The target is a PadR family transcriptional regulator from Dermacoccaceae, or possibly one domain of it. Its binding site is rich in arginine. A short nonpolar stretch lies among basic side chains at one end, and further arginines cluster at the other.

Target sequence: MPSSHRSETASPSISTAGLGVLGVVSEGRTHGFAVAVLFATDGELGRVWRIPRPVVYREISRLTDAGLVRSVGVETDGPGPDRTLVEATAAGRRRLHRWLDEPVLRPREARSALLLKLALLDRSDRDATALIAAQRDVFTDRLAGLRAAVQSTDPGSFEHTLALWRVSSTQAILDFLTAITER

Starting binder, a 69-residue minibinder with two helices: RTRRERAEEIMQKMKKMKKIAFELLDYLEERYREADDEDAERIDELMYYLFKVLERLEEMQYYFKKYFD

Backbone model:
Amino acid sequence: MPSSHRSETASPSISTAGLGVLGVVSEGRTHGFAVAVLFATDGELGRVWRIPRPVVYREISRLTDAGLVRSVGVETDGPGPDRTLVEATAAGRRRLHRWLDEPVLRPREARSALLLKLALLDRSDRDATALIAAQRDVFTDRLAGLRAAVQSTDPGSFEHTLALWRVSSTQAILDFLTAITER
Amino acid sequence: RTRRERAEEIMQKMKKMKKIAFELLDYLEERYREADDEDAERIDELMYYLFKVLERLEEMQYYFKKYFD
């Protein structure tokens, strides 16, 4: 079981939510409220993957503690309370770019983390070709294993039906990746 | 105890609830990294519900402060 001791002493990993927040902060100076608006239900990134406001603020705090984001001032001129301005550090941008280049490993992550990576690359006008190629390689390899599972199950069994479903859904992701490459 | 002191105590209790929810989220995130596909799906569902809990706690803090502060 995890404990507060383990959470407090081991802080090497950044959640997908944290990396999404880092992606937005890396686009330019901003504040937590603006980030939260983007990840809200009706926000530009929230339509891809919604992140609740308290999670956004927690992730900004964790990124700051990790030296990936820093405070650079307070915005005082708008309506409402003053807002802490933040920006990504050089370390934060390097960490983000490493993550943006990494393919996701599970097909279920295509709808979440992969689309989030593509959205962030699009927002920053960065080329997604390397990510898409790496992603195709990972899922092509996985598809081979899933097809082998179809061959190893009894065609009359529900296990076979599930294997067919996994093949079909993974193939659909590959078709999507092909379509965005050839457009 | 003054009305203001009681209200602050209640706000601190809600802050503690959010802290506990974040600790649980941290645990689930660690388990997700090592999970097989079946367990990863179950962990994703639990994390989704924790996101809803955190959202509701923020709403509760907002309305409590608005109407009782």
């Amino acid at each position: 079981m995890p404990s507060s001791h383990r959470s407090e002493t081991a802080s090497p990993s950044i959640s997908t939510a944290g990396l999404g927040v880092l992606g937005v902060v890396s686009e330019g100076r901003t504040h937590g409220f603006a980030v939260a608006v983007l990840f809200a239900t009706d926000g530009e990134l929230g339509r891809v993957w919604r992140i609740p406001r308290p999670v956004v603020y927690r992730e900004i705090s964790r990124l700051t503690d990790a030296g990936l984001v820093r405070s650079v001032g307070v915005e005082t001129d708008g309506p409402g309370p003053d807002r802490t301005l933040v920006e990504a550090t050089a370390a934060g941008r390097r960490r983000l770019h490493r993550w943006l280049d990494e393919p996701v490993l599970r097909p279920r992550e295509a709808r979440s983390a992969l689309l989030l990576k593509l959205a962030l690359l699009d927002r920053s006008d960065r080329d997604a070709t390397a990510l898409i190629a790496a992603q195709r390689d990972v899922f092509t390899d996985r598809l081979a294993g899933l097809r082998a599972a179809v061959q190893s199950t009894d065609p009359g069994s529900f296990e076979h039906t599930l294997a067919l479903w996994r093949v079909s859904s993974t193939q659909a992701i590959l078709d999507f990746l092909t379509a965005i490459t050839e457009r | 105890r003054t009305r203001r002191e009681r209200a602050e105590e209640i706000m601190q209790k809600m802050k503690k609830m959010k802290k506990i929810a974040f600790e649980l989220l941290d645990y689930l995130e660690e388990r997700y990294r090592e999970a097989d596909d079946e367990d990863a799906e179950r962990i994703d569902e639990l994390m989704y519900y924790l996101f809803k809990v955190l959202e509701r706690l923020e709403e509760m803090q907002y309305y409590f402060k608005k109407y009782f502060d």

All structures and binding outcomes here come from computation, not measurement. Each variant is built on the best design so far, called the template, and compared with it. Changes always refer to binder residues.

Against the starting design, R33K/D44Y is predicted to bind much more weakly. R33, on the first helix, only grazes target S13 and R106, while D44, on the second, forms a salt bridge with target R108. Tyrosine cannot supply that charge pairing, but the variant has no reliable modelled placement, so the cause stays uncertain.

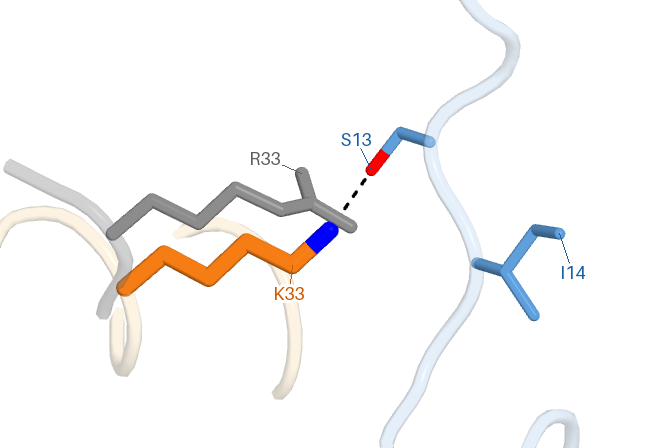
R33K beside target S13 and I14, with the old side chain in gray, the new one in orange and target residues in blue. Throughout, dashed lines are the polar contacts of just the one model drawn; the discussion ignores those that don't recur across predictions.

After R33F/E55R, predicted affinity is far lower. E55, on the second helix, pairs with target R50, so an arginine here would plausibly turn attraction into repulsion. The complex cannot be modelled with confidence, and the phenylalanine may also contribute.

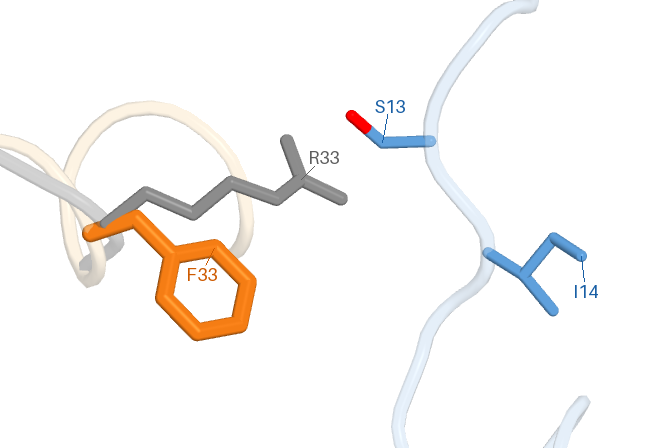
R33F near target S13 and I14, with the variant superimposed on the template.

Y27I/E58Y yields a much looser binder in the prediction. Y27, on the first helix, has no lasting contact with the target, while E58, on the second, rests against target P54. A bulky ring may fit poorly there, though no dependable structure emerges to show it.

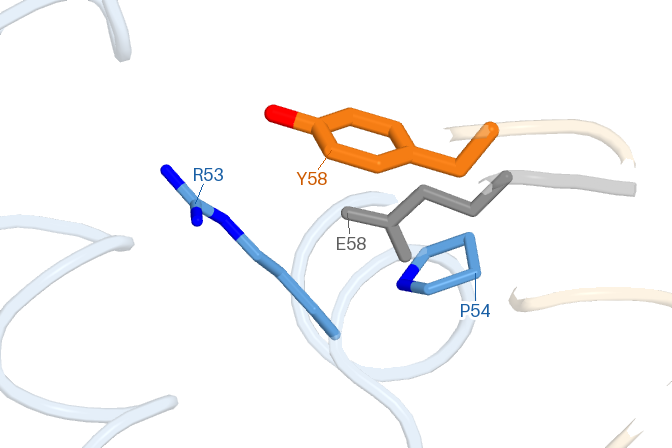
E58Y with target R53 and P54.

R33E/F51K is expected to lower affinity sharply. F51, on the second helix, covers target P52 and V55. Lysine would put a positive charge on this nonpolar patch, close to target R50. That is a likely cost, but the variant's placement is uncertain and R33E is not ruled out.

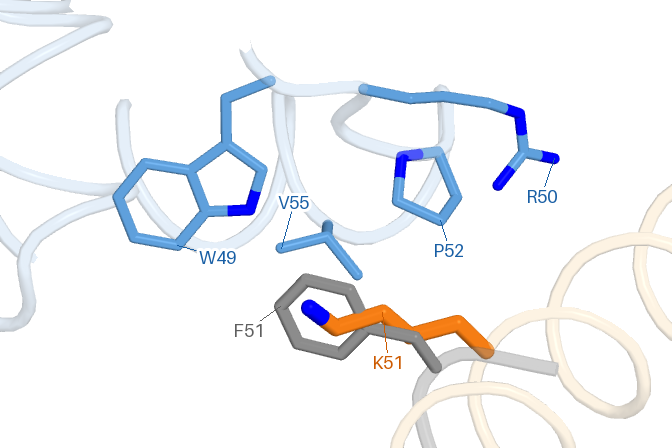
F51K with target W49, R50, P52 and V55.

With F51Y/L54F in place, the binder is predicted to outbind the template. Y51 keeps the aromatic contact with target P52 and V55. One turn along the helix, L54 only brushes target P54 and V55, whereas F54 lies against both and P52 as well. Binder L25 also comes to meet V55. Fuller coverage of the patch probably explains the gain, although the changes are not tested separately. This variant becomes the template.

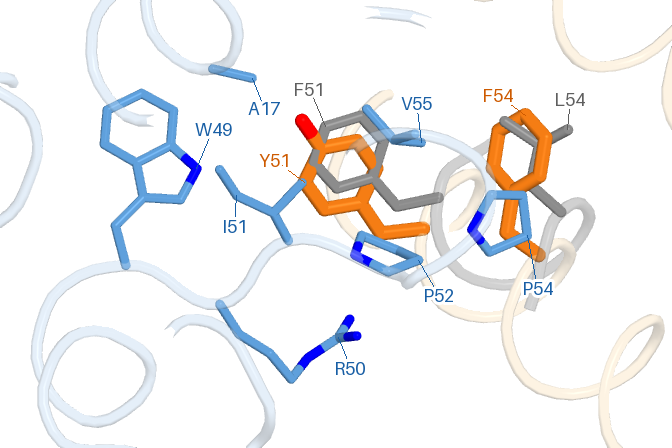
F51Y and L54F around target P52, P54 and V55.

Y51K/F64V, set against this new template, is predicted to bind far more weakly. K51 lies along target R50 and P52 and hydrogen-bonds to the R50 backbone, but it gives up V55. Position 64 stays clear of the target. Elsewhere, binder contacts with target R62 and E109 disappear as new ones form with R108. Both variants carrying K51 fare badly, which suggests that this position needs its ring.

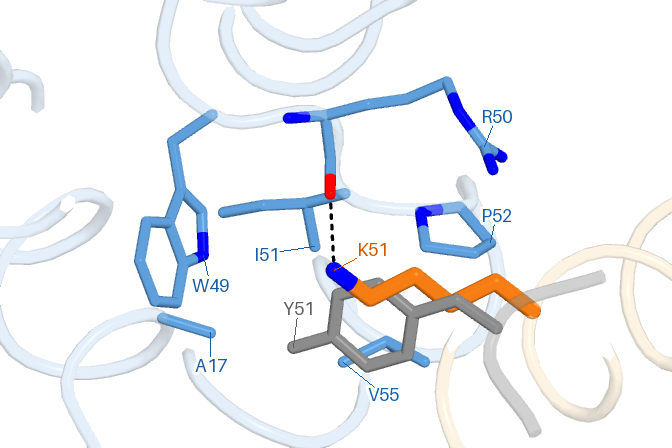
Y51K with target R50, P52 and V55.

After F22I/E29D/A40E, computed affinity is much lower. In the template, F22 on the first helix sits against target P54, V55 and R58, E29 pairs with target R58 and R62, and A40 on the second helix touches target R106. The changes shrink the first two side chains and enlarge the third. Without a trustworthy model of the complex, none can be singled out.

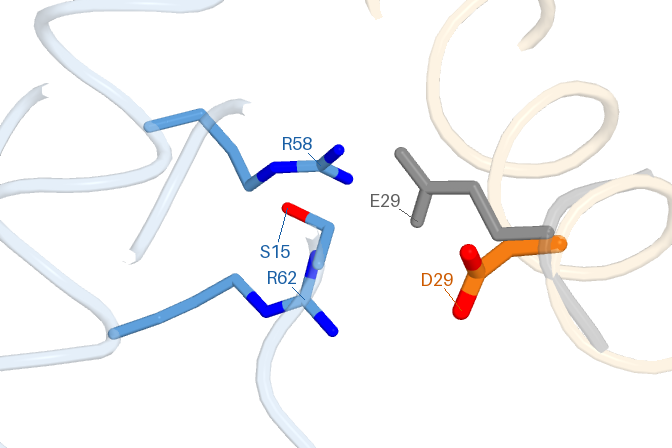
E29D near target S15, R58 and R62, with the variant superimposed on the template.

L25Y/E29Q/D37E gives a far looser binder in the model. Y25 reaches target P52 as well as V55, but neutral Q29 loses both salt bridges and merely skims target W49. At the start of the second helix, E37 pairs with target R108 in place of R106 and R142. The whole binder moves, and Y32 loses its hydrogen bond to target E109. The larger ring or the lost charge may be what displaces it.

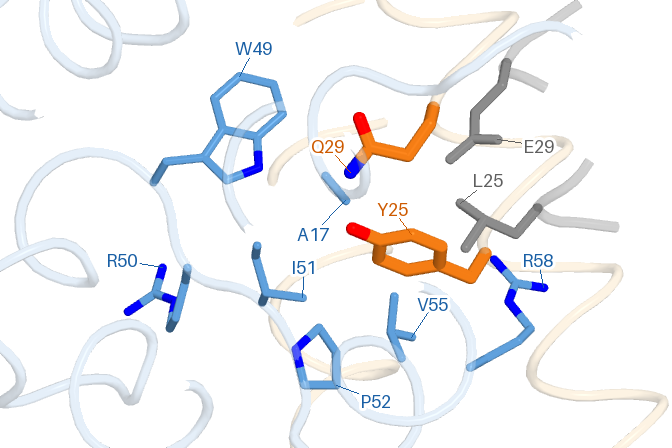
L25Y and E29Q with target W49, P52, V55 and R58.

E29R/D37E/E55D is expected to raise affinity. E29 pairs with target R58 and R62 but sits close to the like-charged E59. R29 reverses this arrangement, bridging to E59 and touching target S15 despite the nearby arginines. E37 retains the salt bridge to target R142, and the shorter D55 retains the one to R50. An acidic residue can evidently be a useful partner even in a basic site, though the credit belongs to the three changes together. All three are carried forward.

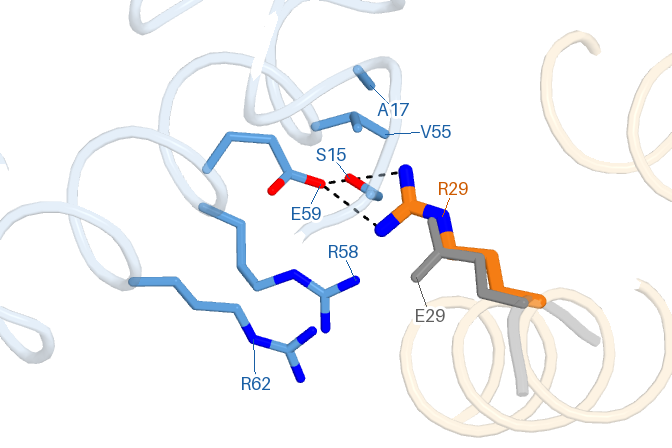
E29R among target S15, R58, E59 and R62.

With E37Y/A40K in place, the binder is predicted to fall far short of the template. Tyrosine removes the acid that pairs with target R142, and lysine adds positive charge where A40 lightly touches target R106 and R108. Both seem ill suited to this arginine cluster, but the model offers no firm placement to confirm it.

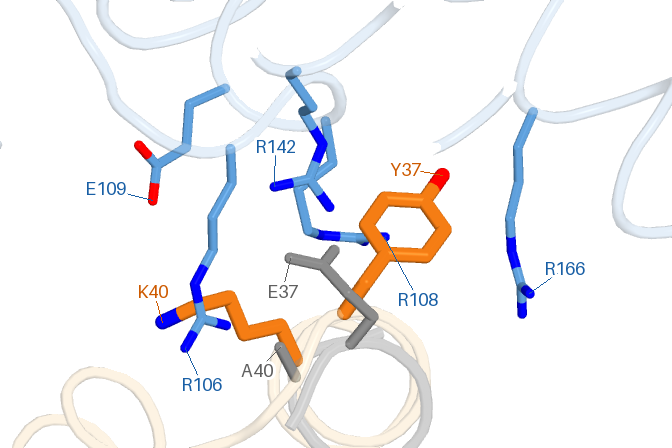
E37Y and A40K near target R106, R108 and R142, with the variant superimposed on the template.

The R29E/D44A variant is predicted to bind much more weakly than the template. E29 trades the salt bridge with target E59 for a like-charge encounter and loses S15. A44 drops the faint contact D44 has with target R108, and binder L25 leaves target V55. The charge reversal is a plausible cause, possibly compounded by removing an acid near R108.

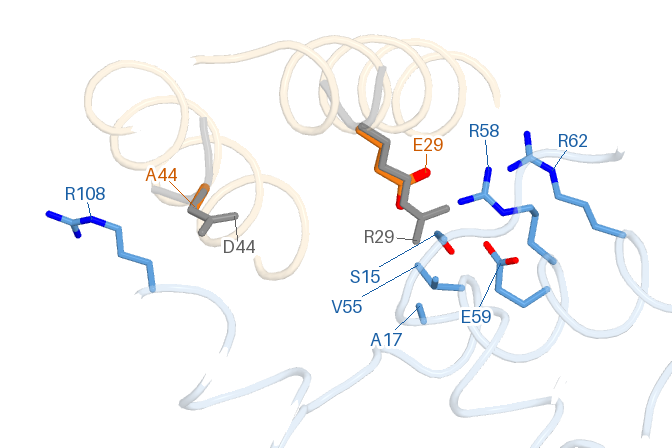
R29E and D44A with target S15, E59, R62 and R108.

After A35T/D55E, modelled affinity is far lower. T35, in the loop between the helices, keeps the backbone hydrogen bond to target R106, and E55 still pairs with target R50. Binder E58 gains a salt bridge to target R53, while Y32 loses its hydrogen bond to target E109. These small differences do not readily explain so large a drop.

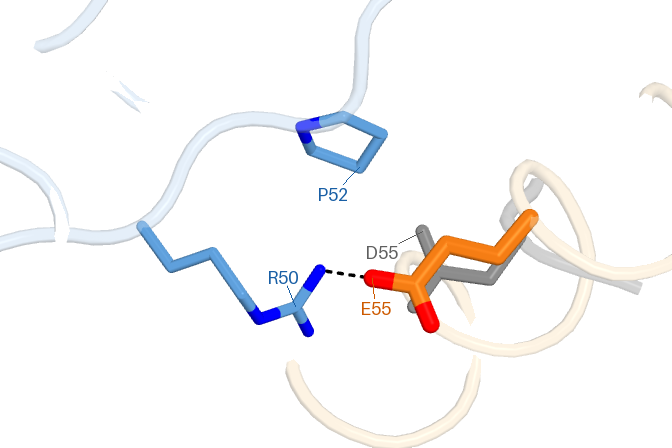
D55E with target R50 and P52.

R29E/A40G/E58D yields a looser binder by prediction. E29 pairs with target R62 but again faces E59. G40 has only a marginal contact with target R108, and D58 adds a salt bridge to target R53 while staying against P54. Binder Y32 and E37 turn toward R108, giving up target R106, E109 and R142. These losses, or the reversal at position 29, may outweigh the new bridge.

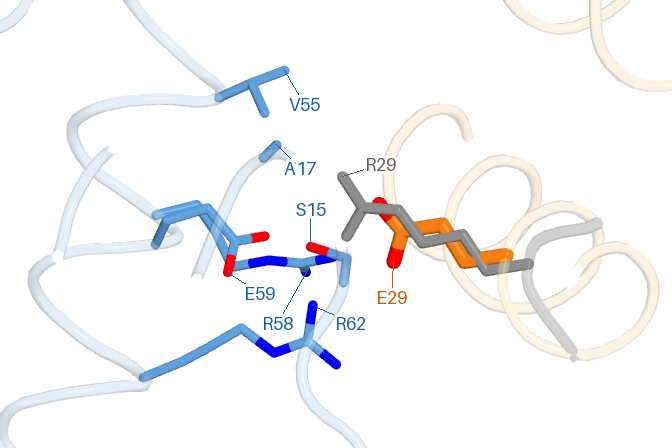
R29E with target S15, R58, E59 and R62.

R29E/D44E is expected to lower affinity. E29 pairs with both target R58 and R62, and the longer E44 bridges to target R108. However, E29 remains next to target E59, and binder E37 loses target R142. Every variant that restores E29 does worse, whatever accompanies it, which suggests that arginine suits this position better.

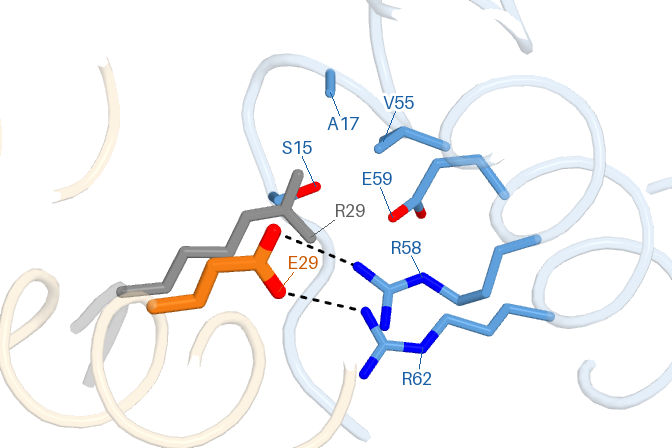
R29E beside target R58, E59 and R62.

With K18L/E58D in place, the binder is predicted to outbind the template. L18, on the first helix, brushes target P54 just as lysine does. D58 keeps its contact with P54, settles against target R53 and forms a salt bridge with it, although binder F54 loses touch with P54. The bridge may help, as may shedding a positive charge near a basic surface. E58D also appears in an earlier, weaker variant, so it does not guarantee a gain. Both changes enter the template.

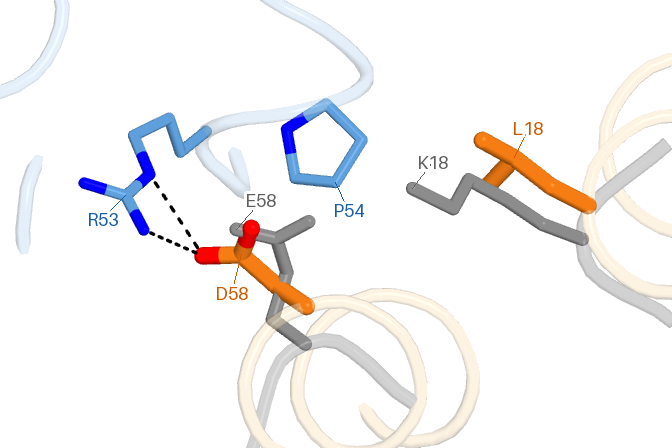
E58D and K18L with target R53 and P54.

R33E/D36G/Y62Q and the template are predicted to bind about equally. R33 hydrogen-bonds to target S13 and lies against the like-charged R6, whereas E33 only grazes target R106. Loop position 36 makes no stable contact before or after, and Q62 gains a hydrogen bond to target R53. The gains and losses may cancel, or these contacts may matter little. The template is kept.

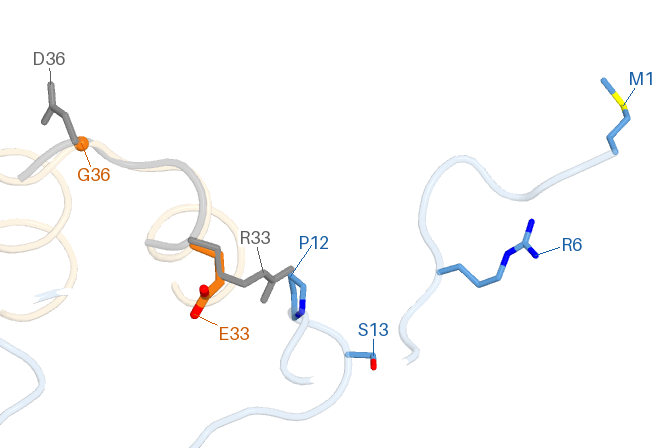
R33E and D36G near target M1, R6, P12 and S13.

The best design is therefore the starting binder with K18L/E29R/D37E/F51Y/L54F/E55D/E58D. Its interface is modelled with confidence, and it is predicted to bind far more tightly than the start.

Final sequence: RTRRERAEEIMQKMKKMLKIAFELLDYLRERYREADEEDAERIDELMYYLYKVFDRLDEMQYYFKKYFD

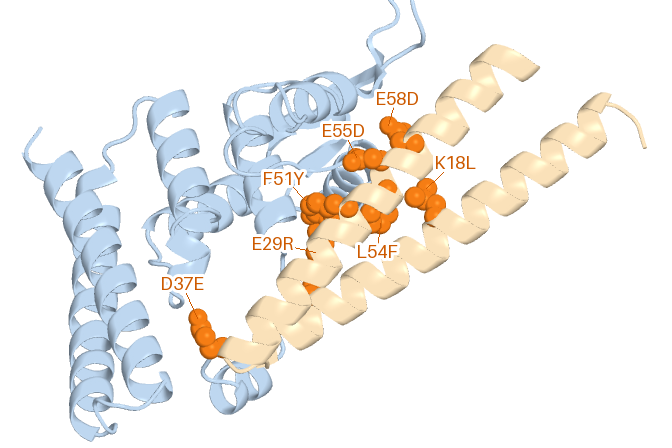
The final complex, with the target in pale blue, the binder in pale orange and side chains that differ from the start as orange spheres.

The predictions favor a nonpolar, largely aromatic cover over target P52, P54 and V55, supplied by binder F22, L25, Y51 and F54. Around it they favor acids matched to target arginines: D26 to R58 and R62, E37 to R108 and R142, D55 to R50, and D58 to R53. Position 29 is the exception, where arginine reaches target E59 and S15. Binder Y32 hydrogen-bonds to target E109, and the backbone at positions 32 and 35 holds target R106, so this region is worth preserving.

The predictions argue against lysine at binder position 51, a return to glutamate at 29, and replacing the acids at 37, 44 or 55 with uncharged or basic side chains. Since every variant combines changes, this guidance applies more firmly to the overall pattern than to any single residue.